The starting design was an antibody Fv directed at a DUF2187 domain-containing protein from Enterococcus. Its heavy and light chains are called HC and LC here, and each chain is numbered sequentially rather than by an antibody convention.

Target sequence: MKKEIILGQKYEVKPERFHRNMVGTAEKITNGGIIFRVESCELCDRETADAHNREITADYADVKQMVGETYFFS

Starting design: VH: QITLKESGPTLVKPTQTLTLTCTFSGFSLSEYNVGVSWIRQPPGKALEWLALIFKADFKGNNPSLKSRLTVTKDTSKNQVVLTMTNMDPVDTATYYCARFDQITFTLYWGQGTLVTVSS VL: DIQMTQSPSSLSTSVGDRVTITCRASQGINNDVAWYQQKPGKAPKLLIYEASKLQSGVASRFSGSGSGTDFTFTISSLQPEDVATYFCQQAKFGKITFGQGTKLEIK

Here is the predicted structure of the unmutated complex.
Amino acid sequence: MKKEIILGQKYEVKPERFHRNMVGTAEKITNGGIIFRVESCELCDRETADAHNREITADYADVKQMVGETYFFS
Amino acid sequence: QITLKESGPTLVKPTQTLTLTCTFSGFSLSEYNVGVSWIRQPPGKALEWLALIFKADFKGNNPSLKSRLTVTKDTSKNQVVLTMTNMDPVDTATYYCARFDQITFTLYWGQGTLVTVSS
Amino acid sequence: DIQMTQSPSSLSTSVGDRVTITCRASQGINNDVAWYQQKPGKAPKLLIYEASKLQSGVASRFSGSGSGTDFTFTISSLQPEDVATYFCQQAKFGKITFGQGTKLEIK
């Protein structure tokens, strides 16, 4: 089921190229998927994130949930 | 034919709360990737983004004005409402609502309404 | 936050002249720039999106180019009805920001 992705919002995402979930900001919706800016990721995925200049494309199915400011900053 | 029209008071006294309604047609907030944005323009000055609301009820707000702004929607009526508290003469501006397309990052604007804040 | 720095702030030129307006983004936004025309007392009208794509119904004398941080808007041959203020705009990172505008006048 397709979710609404709101650009500028943060999401927990498991990109195909990553071993673990990451937190990323949705930057653009394209025919190839959603481009996320990597905000944080597990150490095992850090080199992959850096190799892609901390931008990773993911499918809608890879998006787990929205992560708001209130979850991290309260 | 996409149209948007802003309605509400054109004169507000300092400290009062402004409420503006955007009534639109030709699209719906039940659609994905489409939102409604509020933007203002003080006379002779640059455009300033105020708020953005989508289907999922997300309400992106300009951080400098966040505490003063409330945005709500009525999808069945094709309406979005902006409420802005504690109005001041510096808030005098033309207020626009606009359809935002987040695929192309573009705006389609209503005609605007001038709101004057004075005693 | 991304600032859009637009230049020049005003420009006076002749009918038939080529007009060039620039915007610089404070960080990379790929090609995600839109250009608007705003005539006095009117709402902005979209001319160019995705840096270089002409909106439907817009005259072909309007064009745009650029990628990354530096963007250019061009009117190939200025017409009298082109007197207006022109704005660039981005929205890539969840916030909408505008250039300060360029007021275009005819000598």

The HC loops lay mainly along a loop near the target's N-terminus. HC Y32 in CDR-H1 rested on target K2. In CDR-H2, HC F54 and F58 shared target I6, while HC K55 and A56 met target E4. From CDR-H3, HC Q102 hydrogen-bonded to the backbone of target I5 and L7. A nearby target strand completed the site, with target E27 against LC F93, target K28 against HC F105 and salt-bridged to LC D32, and target I29 against HC I103.

All structures and binding outcomes described here were computed, and none was measured.

## Trial 1: HC N33W

HC N33W, in CDR-H1, was predicted to weaken binding greatly. The asparagine had only grazed target E4, I5 and I29, and with tryptophan the antibody could not be placed reliably on the target. Two nearby isoleucines might seem good partners for an indole ring, but light contact does not guarantee spare room. The ring was probably too large.

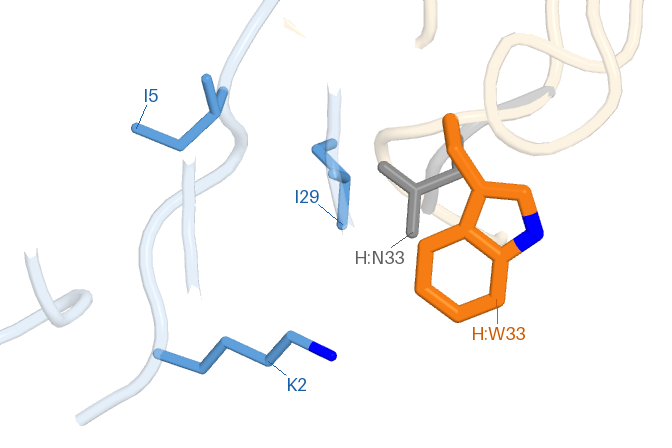
HC N33W laid onto the earlier pose, with the old side chain gray, the new one orange, and target K2, I5 and I29 blue. In every panel, a dashed line is a polar contact in that particular model; the description keeps to bonds found in a majority of the models.

## Trial 2: HC F58Y

Predicted binding was about the same with HC F58Y, so the starting design remained the running best. Like phenylalanine, tyrosine at this CDR-H2 position lay against target I6 and Q9, and it added a hydrogen bond to Q9. Such a bond may bring little net gain, because both partners must give up bonds to water to form it.

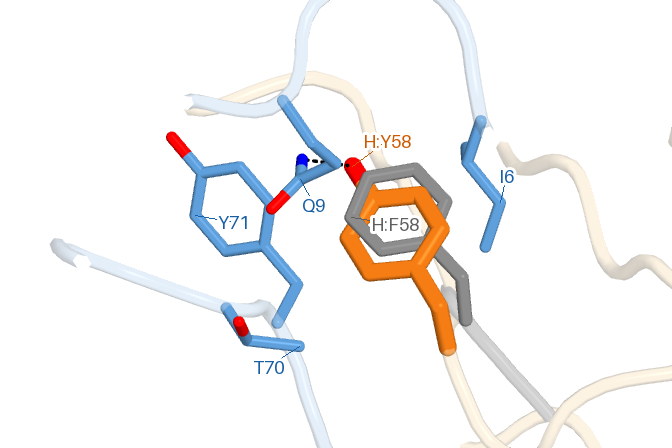
HC F58Y beside target I6, Q9, T70 and Y71.

## Trial 3: HC F105V

The CDR-H3 change HC F105V made little difference to predicted binding and was not kept. Phenylalanine had pressed against target L7 and K28, whereas valine found no consistent partner. The antibody also shifted, and HC I103 lost its contact with target I29. That these losses cost so little suggested the ring was dispensable.

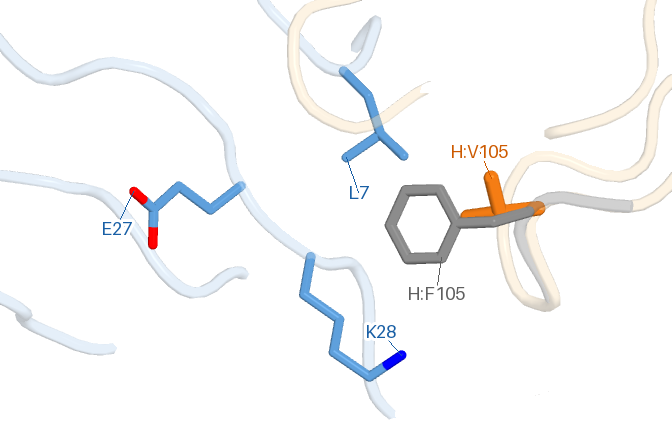
HC F105V with target L7, E27 and K28.

## Trial 4: HC F54K

HC F54K was predicted to weaken binding severely. This CDR-H2 phenylalanine had formed a hydrophobic contact with target I6, and the lysine variant had no dependable bound arrangement. A likely reason was that a flat, nonpolar surface suited the isoleucine, while a flexible side chain with a charged tip was costly to bury beside it.

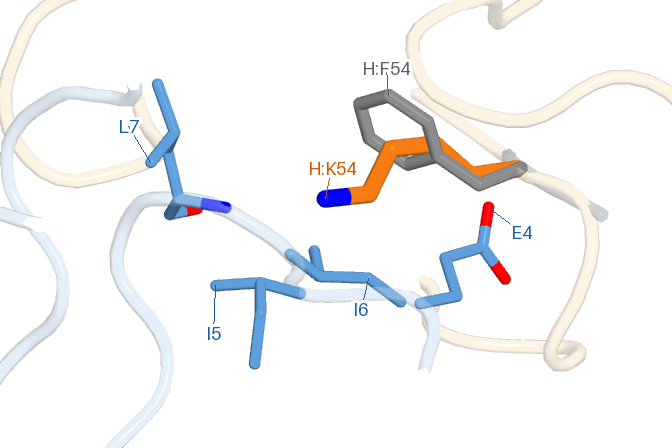
HC F54K overlaid on the earlier pose, near target E4, I5, I6 and L7.

## Trial 5: LC G94E

Much weaker binding was predicted for LC G94E, in CDR-L3. Glycine had sat just within reach of target L7 and G8, and with glutamate the position of the antibody became uncertain. There may have been neither space nor a partner for a carboxylate here. The loop may also have needed a backbone shape that only glycine adopts easily.

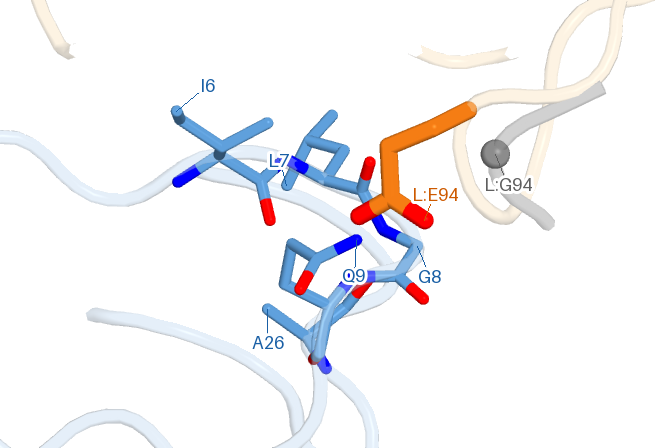
LC G94E placed on the earlier pose, with target I6, L7, G8, Q9 and A26.

## Trial 6: HC K55Y

Back in CDR-H2, HC K55Y was predicted to weaken binding. Lysine had lain along target E4, bringing a positive charge near the acid, though without a salt bridge. The tyrosine variant gave no trustworthy pose to inspect, but its long, rigid side chain may have fitted poorly where lysine could bend.

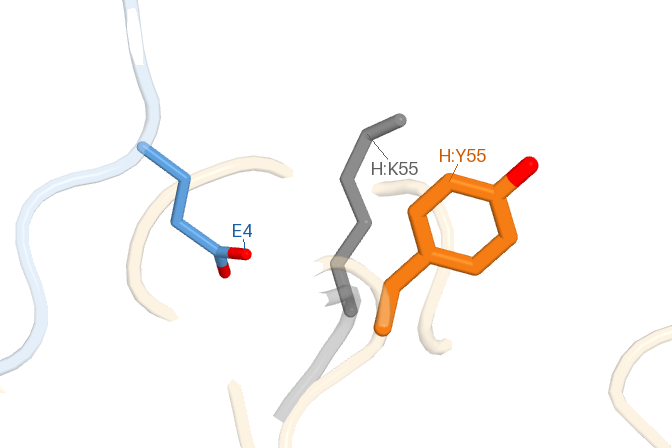
HC K55Y superimposed on the earlier pose, next to target E4.

## Trial 7: HC K55H

HC K55H left predicted binding essentially unchanged, and lysine stayed in the running best. Histidine preserved the contact with target E4. Since histidine is mostly uncharged at neutral pH, a full positive charge was probably unnecessary, and tyrosine's difficulty more likely came from its size or shape.

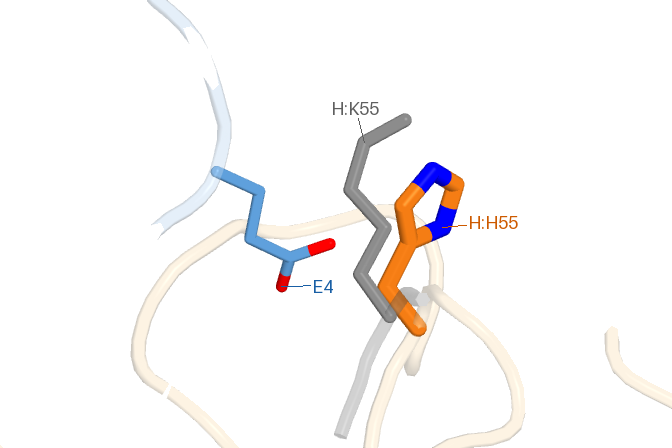
HC K55H next to target E4.

## Trial 8: HC F58N

The change HC F58N was predicted to weaken binding by a wide margin. It removed the ring that had covered target I6 and Q9, and no convincing complex emerged. Because tyrosine had been tolerated here, a polar group alone was unlikely to be the problem. The small amide probably could not replace the broad aromatic surface.

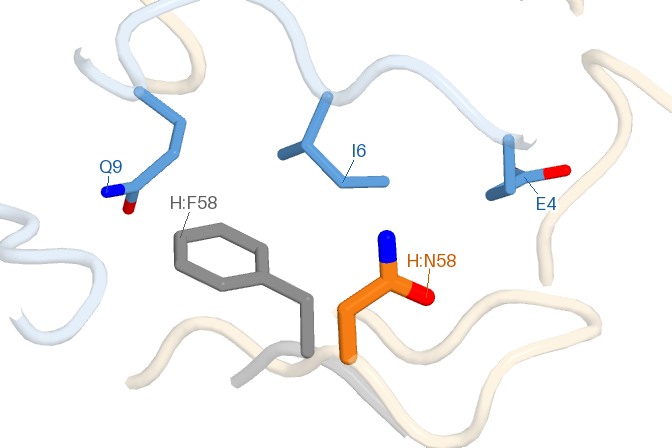
HC F58N with target E4, I6 and Q9.

## Trial 9: HC Y32I

HC Y32I, in CDR-H1, was predicted to strengthen binding greatly, and this variant became the running best. Tyrosine had rested on target K2, while isoleucine reached both K2 and E4 as the antibody settled into a shifted pose. Lysine and glutamate have hydrocarbon stems beneath their charged tips, and a compact, branched side chain may have fitted those stems better. The shift itself could also have contributed.

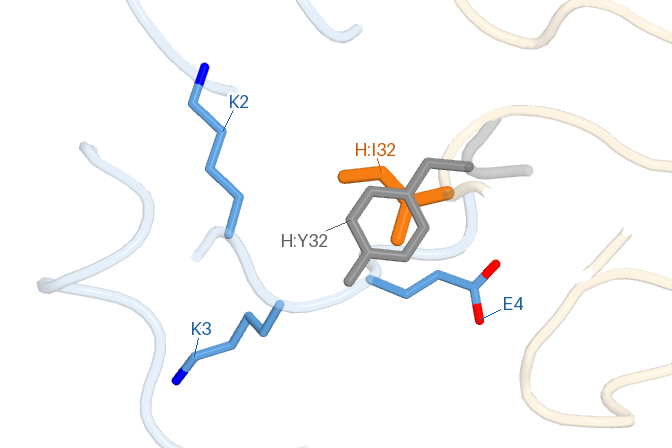
HC Y32I beside target K2, K3 and E4.

## Trial 10: HC Q102R

Made on that new background, HC Q102R was predicted to weaken binding sharply. The CDR-H3 glutamine had hydrogen-bonded to the backbone of target I5 and L7 while nestling against L7 and I29. With arginine, the complex could not be modelled with confidence. Glutamine's amide both donates and accepts hydrogen bonds, so the longer, charged arginine, whose side chain only donates, probably could not match the same backbone groups.

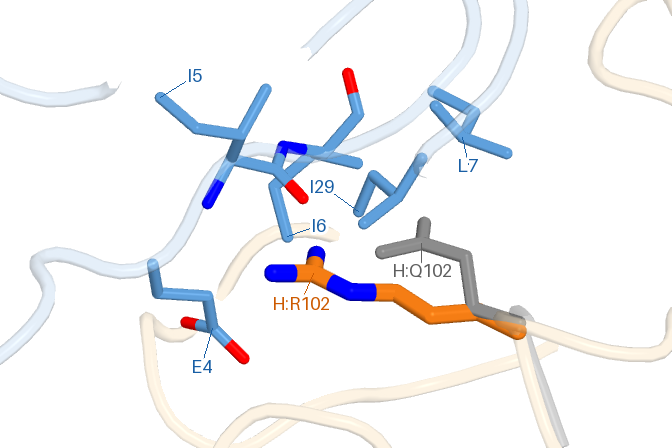
HC Q102R laid onto the earlier pose, among target E4, I5, I6, L7 and I29.

## Trial 11: HC K59Y

With HC K59Y in CDR-H2, predicted binding stayed roughly level, and the change was dropped. Lysine had leaned on target F72. Tyrosine instead met target I6 and Q9 and hydrogen-bonded to the backbone of L7, while HC Q102 lost touch with target I29. The gains and losses apparently offset each other.

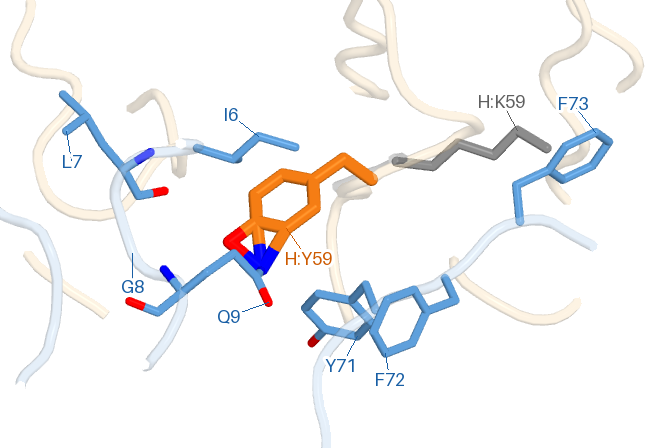
HC K59Y with target I6 through Q9 and Y71 through F73.

## Trial 12: HC D57E

HC D57E was predicted to weaken binding. The change kept the negative charge and lengthened this CDR-H2 side chain by one methylene group. Both aspartate and glutamate merely brushed target F72, so the contacts did not explain the loss.

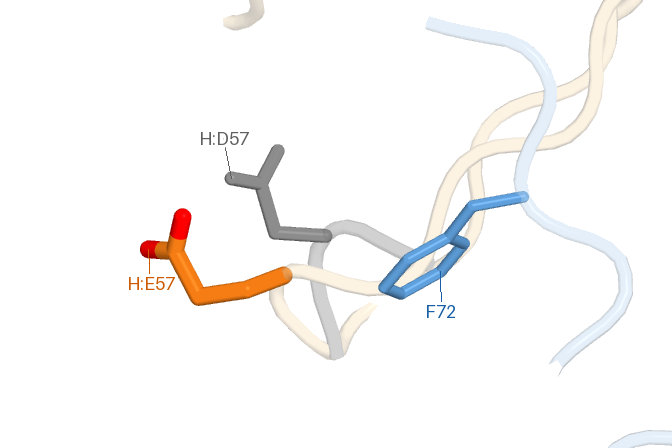
HC D57E near target F72.

## Trial 13: HC F105W

For HC F105W, the prediction was weaker binding. Phenylalanine had spanned target L7 and K28, but tryptophan kept only L7. Valine had earlier given up both contacts at no clear cost, so the loss of K28 was an incomplete explanation. More plausibly, the larger ring was awkward to accommodate in this part of CDR-H3.

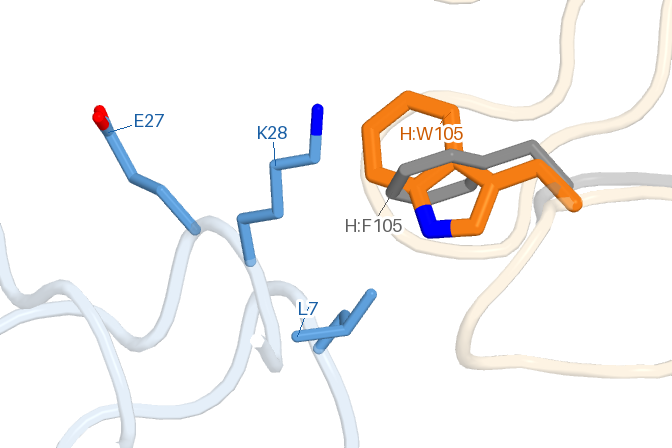
HC F105W beside target L7, E27 and K28.

## Trial 14: LC F93L

LC F93L, in CDR-L3, was predicted to strengthen binding and joined HC Y32I in the running best. Phenylalanine had by then been lying across target G8, T25 and E27, all strand residues. Leucine retained G8 and E27 and let go of T25. No new contact accounted for the gain, although a smaller, more adaptable hydrophobic side chain may have sat more comfortably on this surface.

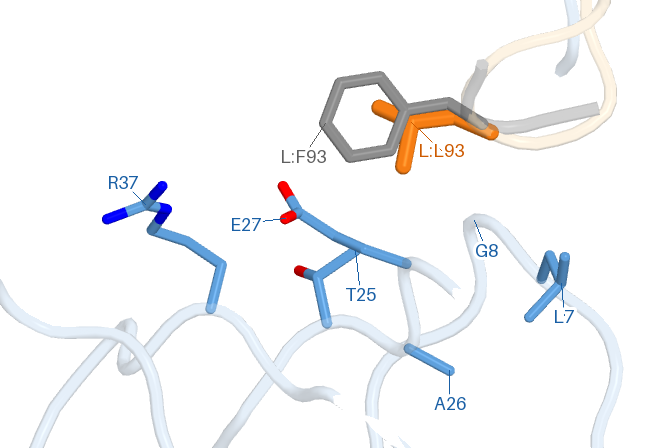
LC F93L with target L7, G8, T25, A26, E27 and R37.

## Trial 15: HC F105L

Stronger binding was predicted for HC F105L, which was carried forward as well. Where phenylalanine had pressed on target L7 and K28, leucine only skimmed L7, and over in CDR-H1, HC N33 gained a hydrogen bond to target Y60. Removing bulk may have let neighbouring loops seat better. With valine neutral and tryptophan unfavorable, a medium size seemed preferred, though each was tried on a different background.

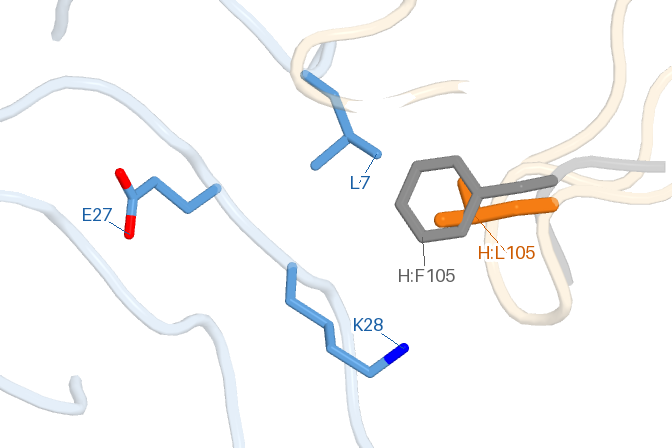
HC F105L near target L7, E27 and K28.

## Trial 16: HC F54R

HC F54R was predicted to weaken binding drastically. The close fit of phenylalanine against target I6 gave way to glancing contacts with E4 and I6, and arginine formed no salt bridge with the nearby acid. Together with the lysine result, this suggested that the position needed hydrophobic packing, for which a positive charge was no substitute.

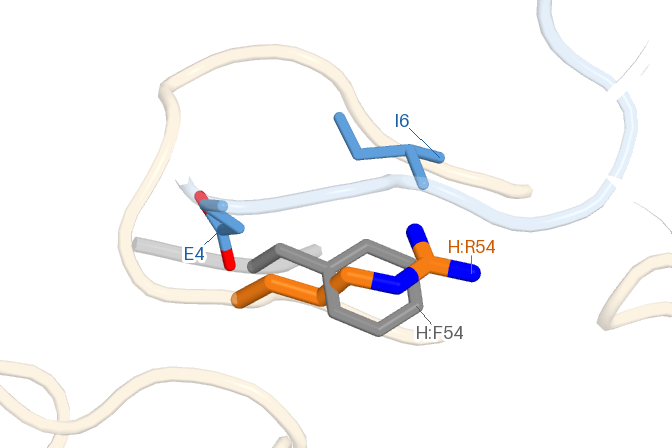
HC F54R beside target E4 and I6.

## Trial 17: HC K59W

Predicted binding hardly moved with HC K59W, so lysine was retained. Its contact with target F72 was replaced by faint ones between tryptophan and target Y71 and F72. Bringing aromatic rings near each other did not ensure close packing. Since lysine, tyrosine and tryptophan fared alike, this position appeared permissive.

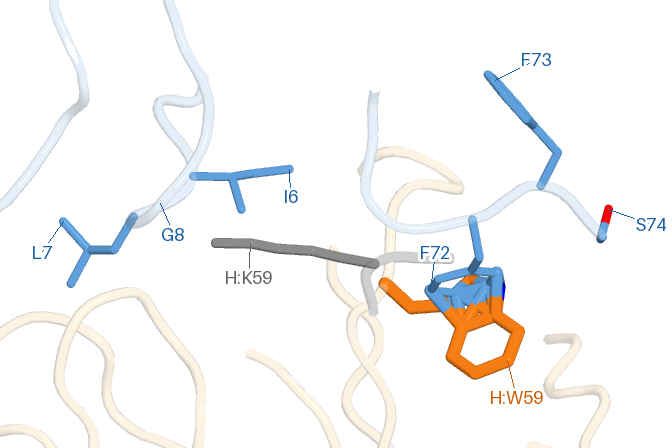
HC K59W with target I6, L7, G8, F72, F73 and S74.

## Trial 18: HC N33F

HC N33F was predicted to weaken binding greatly, leaving the running best as it was. Asparagine's hydrogen bond to Y60, in a target helix, was exchanged for packing against target E4, I5, I29 and Y60, and LC K95 picked up target F73. The lost bond may have mattered, but tryptophan had also done badly here before that bond appeared. Crowding or distortion of CDR-H1 by a large ring would fit both results, despite the added contacts.

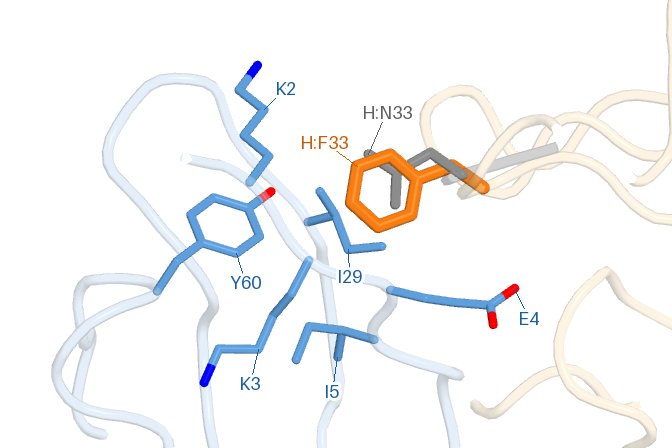
HC N33F among target K2, K3, E4, I5, I29 and Y60.

## The final design and what the predictions favor

The best design overall carried HC Y32I, HC F105L and LC F93L. It was predicted to bind far more strongly than the starting design, through a confidently modelled interface.

Final design: VH: QITLKESGPTLVKPTQTLTLTCTFSGFSLSEINVGVSWIRQPPGKALEWLALIFKADFKGNNPSLKSRLTVTKDTSKNQVVLTMTNMDPVDTATYYCARFDQITLTLYWGQGTLVTVSS VL: DIQMTQSPSSLSTSVGDRVTITCRASQGINNDVAWYQQKPGKAPKLLIYEASKLQSGVASRFSGSGSGTDFTFTISSLQPEDVATYFCQQAKLGKITFGQGTKLEIK

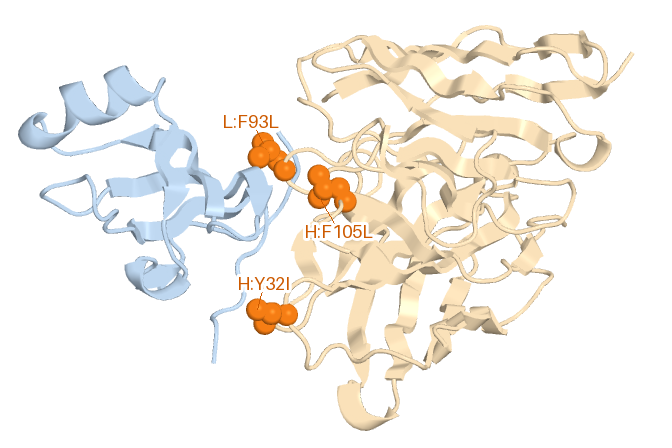
The whole final complex, with the target pale blue, the binder pale orange, and side chains that differ from the start as orange spheres.

The predictions favor a binder that grips the target loop from K2 to L7 by both backbone and side chains. That means glutamine at HC 102 for the backbone of target I5 and L7, a hydrophobic ring at HC 54 for target I6, isoleucine at HC 32 against target K2 and E4, and a small, polar asparagine at HC 33 facing target Y60. An aromatic residue is favored at HC 58, although that evidence came from the starting pose and its contacts did not persist in the final one.

Toward the target's strands, the predictions prefer leucine to aromatic rings at HC 105 and LC 93. They accept lysine or histidine at HC 55 and leave latitude at HC 59. The salt bridge from LC D32 to target K28 and the backbone hydrogen bond between HC A56 and target E4 appeared in both the starting and final designs, but neither binder position was varied.

The changes to avoid, on these predictions, are large rings at HC 33, positive charges at HC 54 or HC 102, asparagine at HC 58, and glutamate in place of LC G94. Tyrosine at HC 55, glutamate at HC 57 and tryptophan at HC 105 carry smaller but clear penalties. Across this site, a suitable size and shape appear to matter more than extra contacts.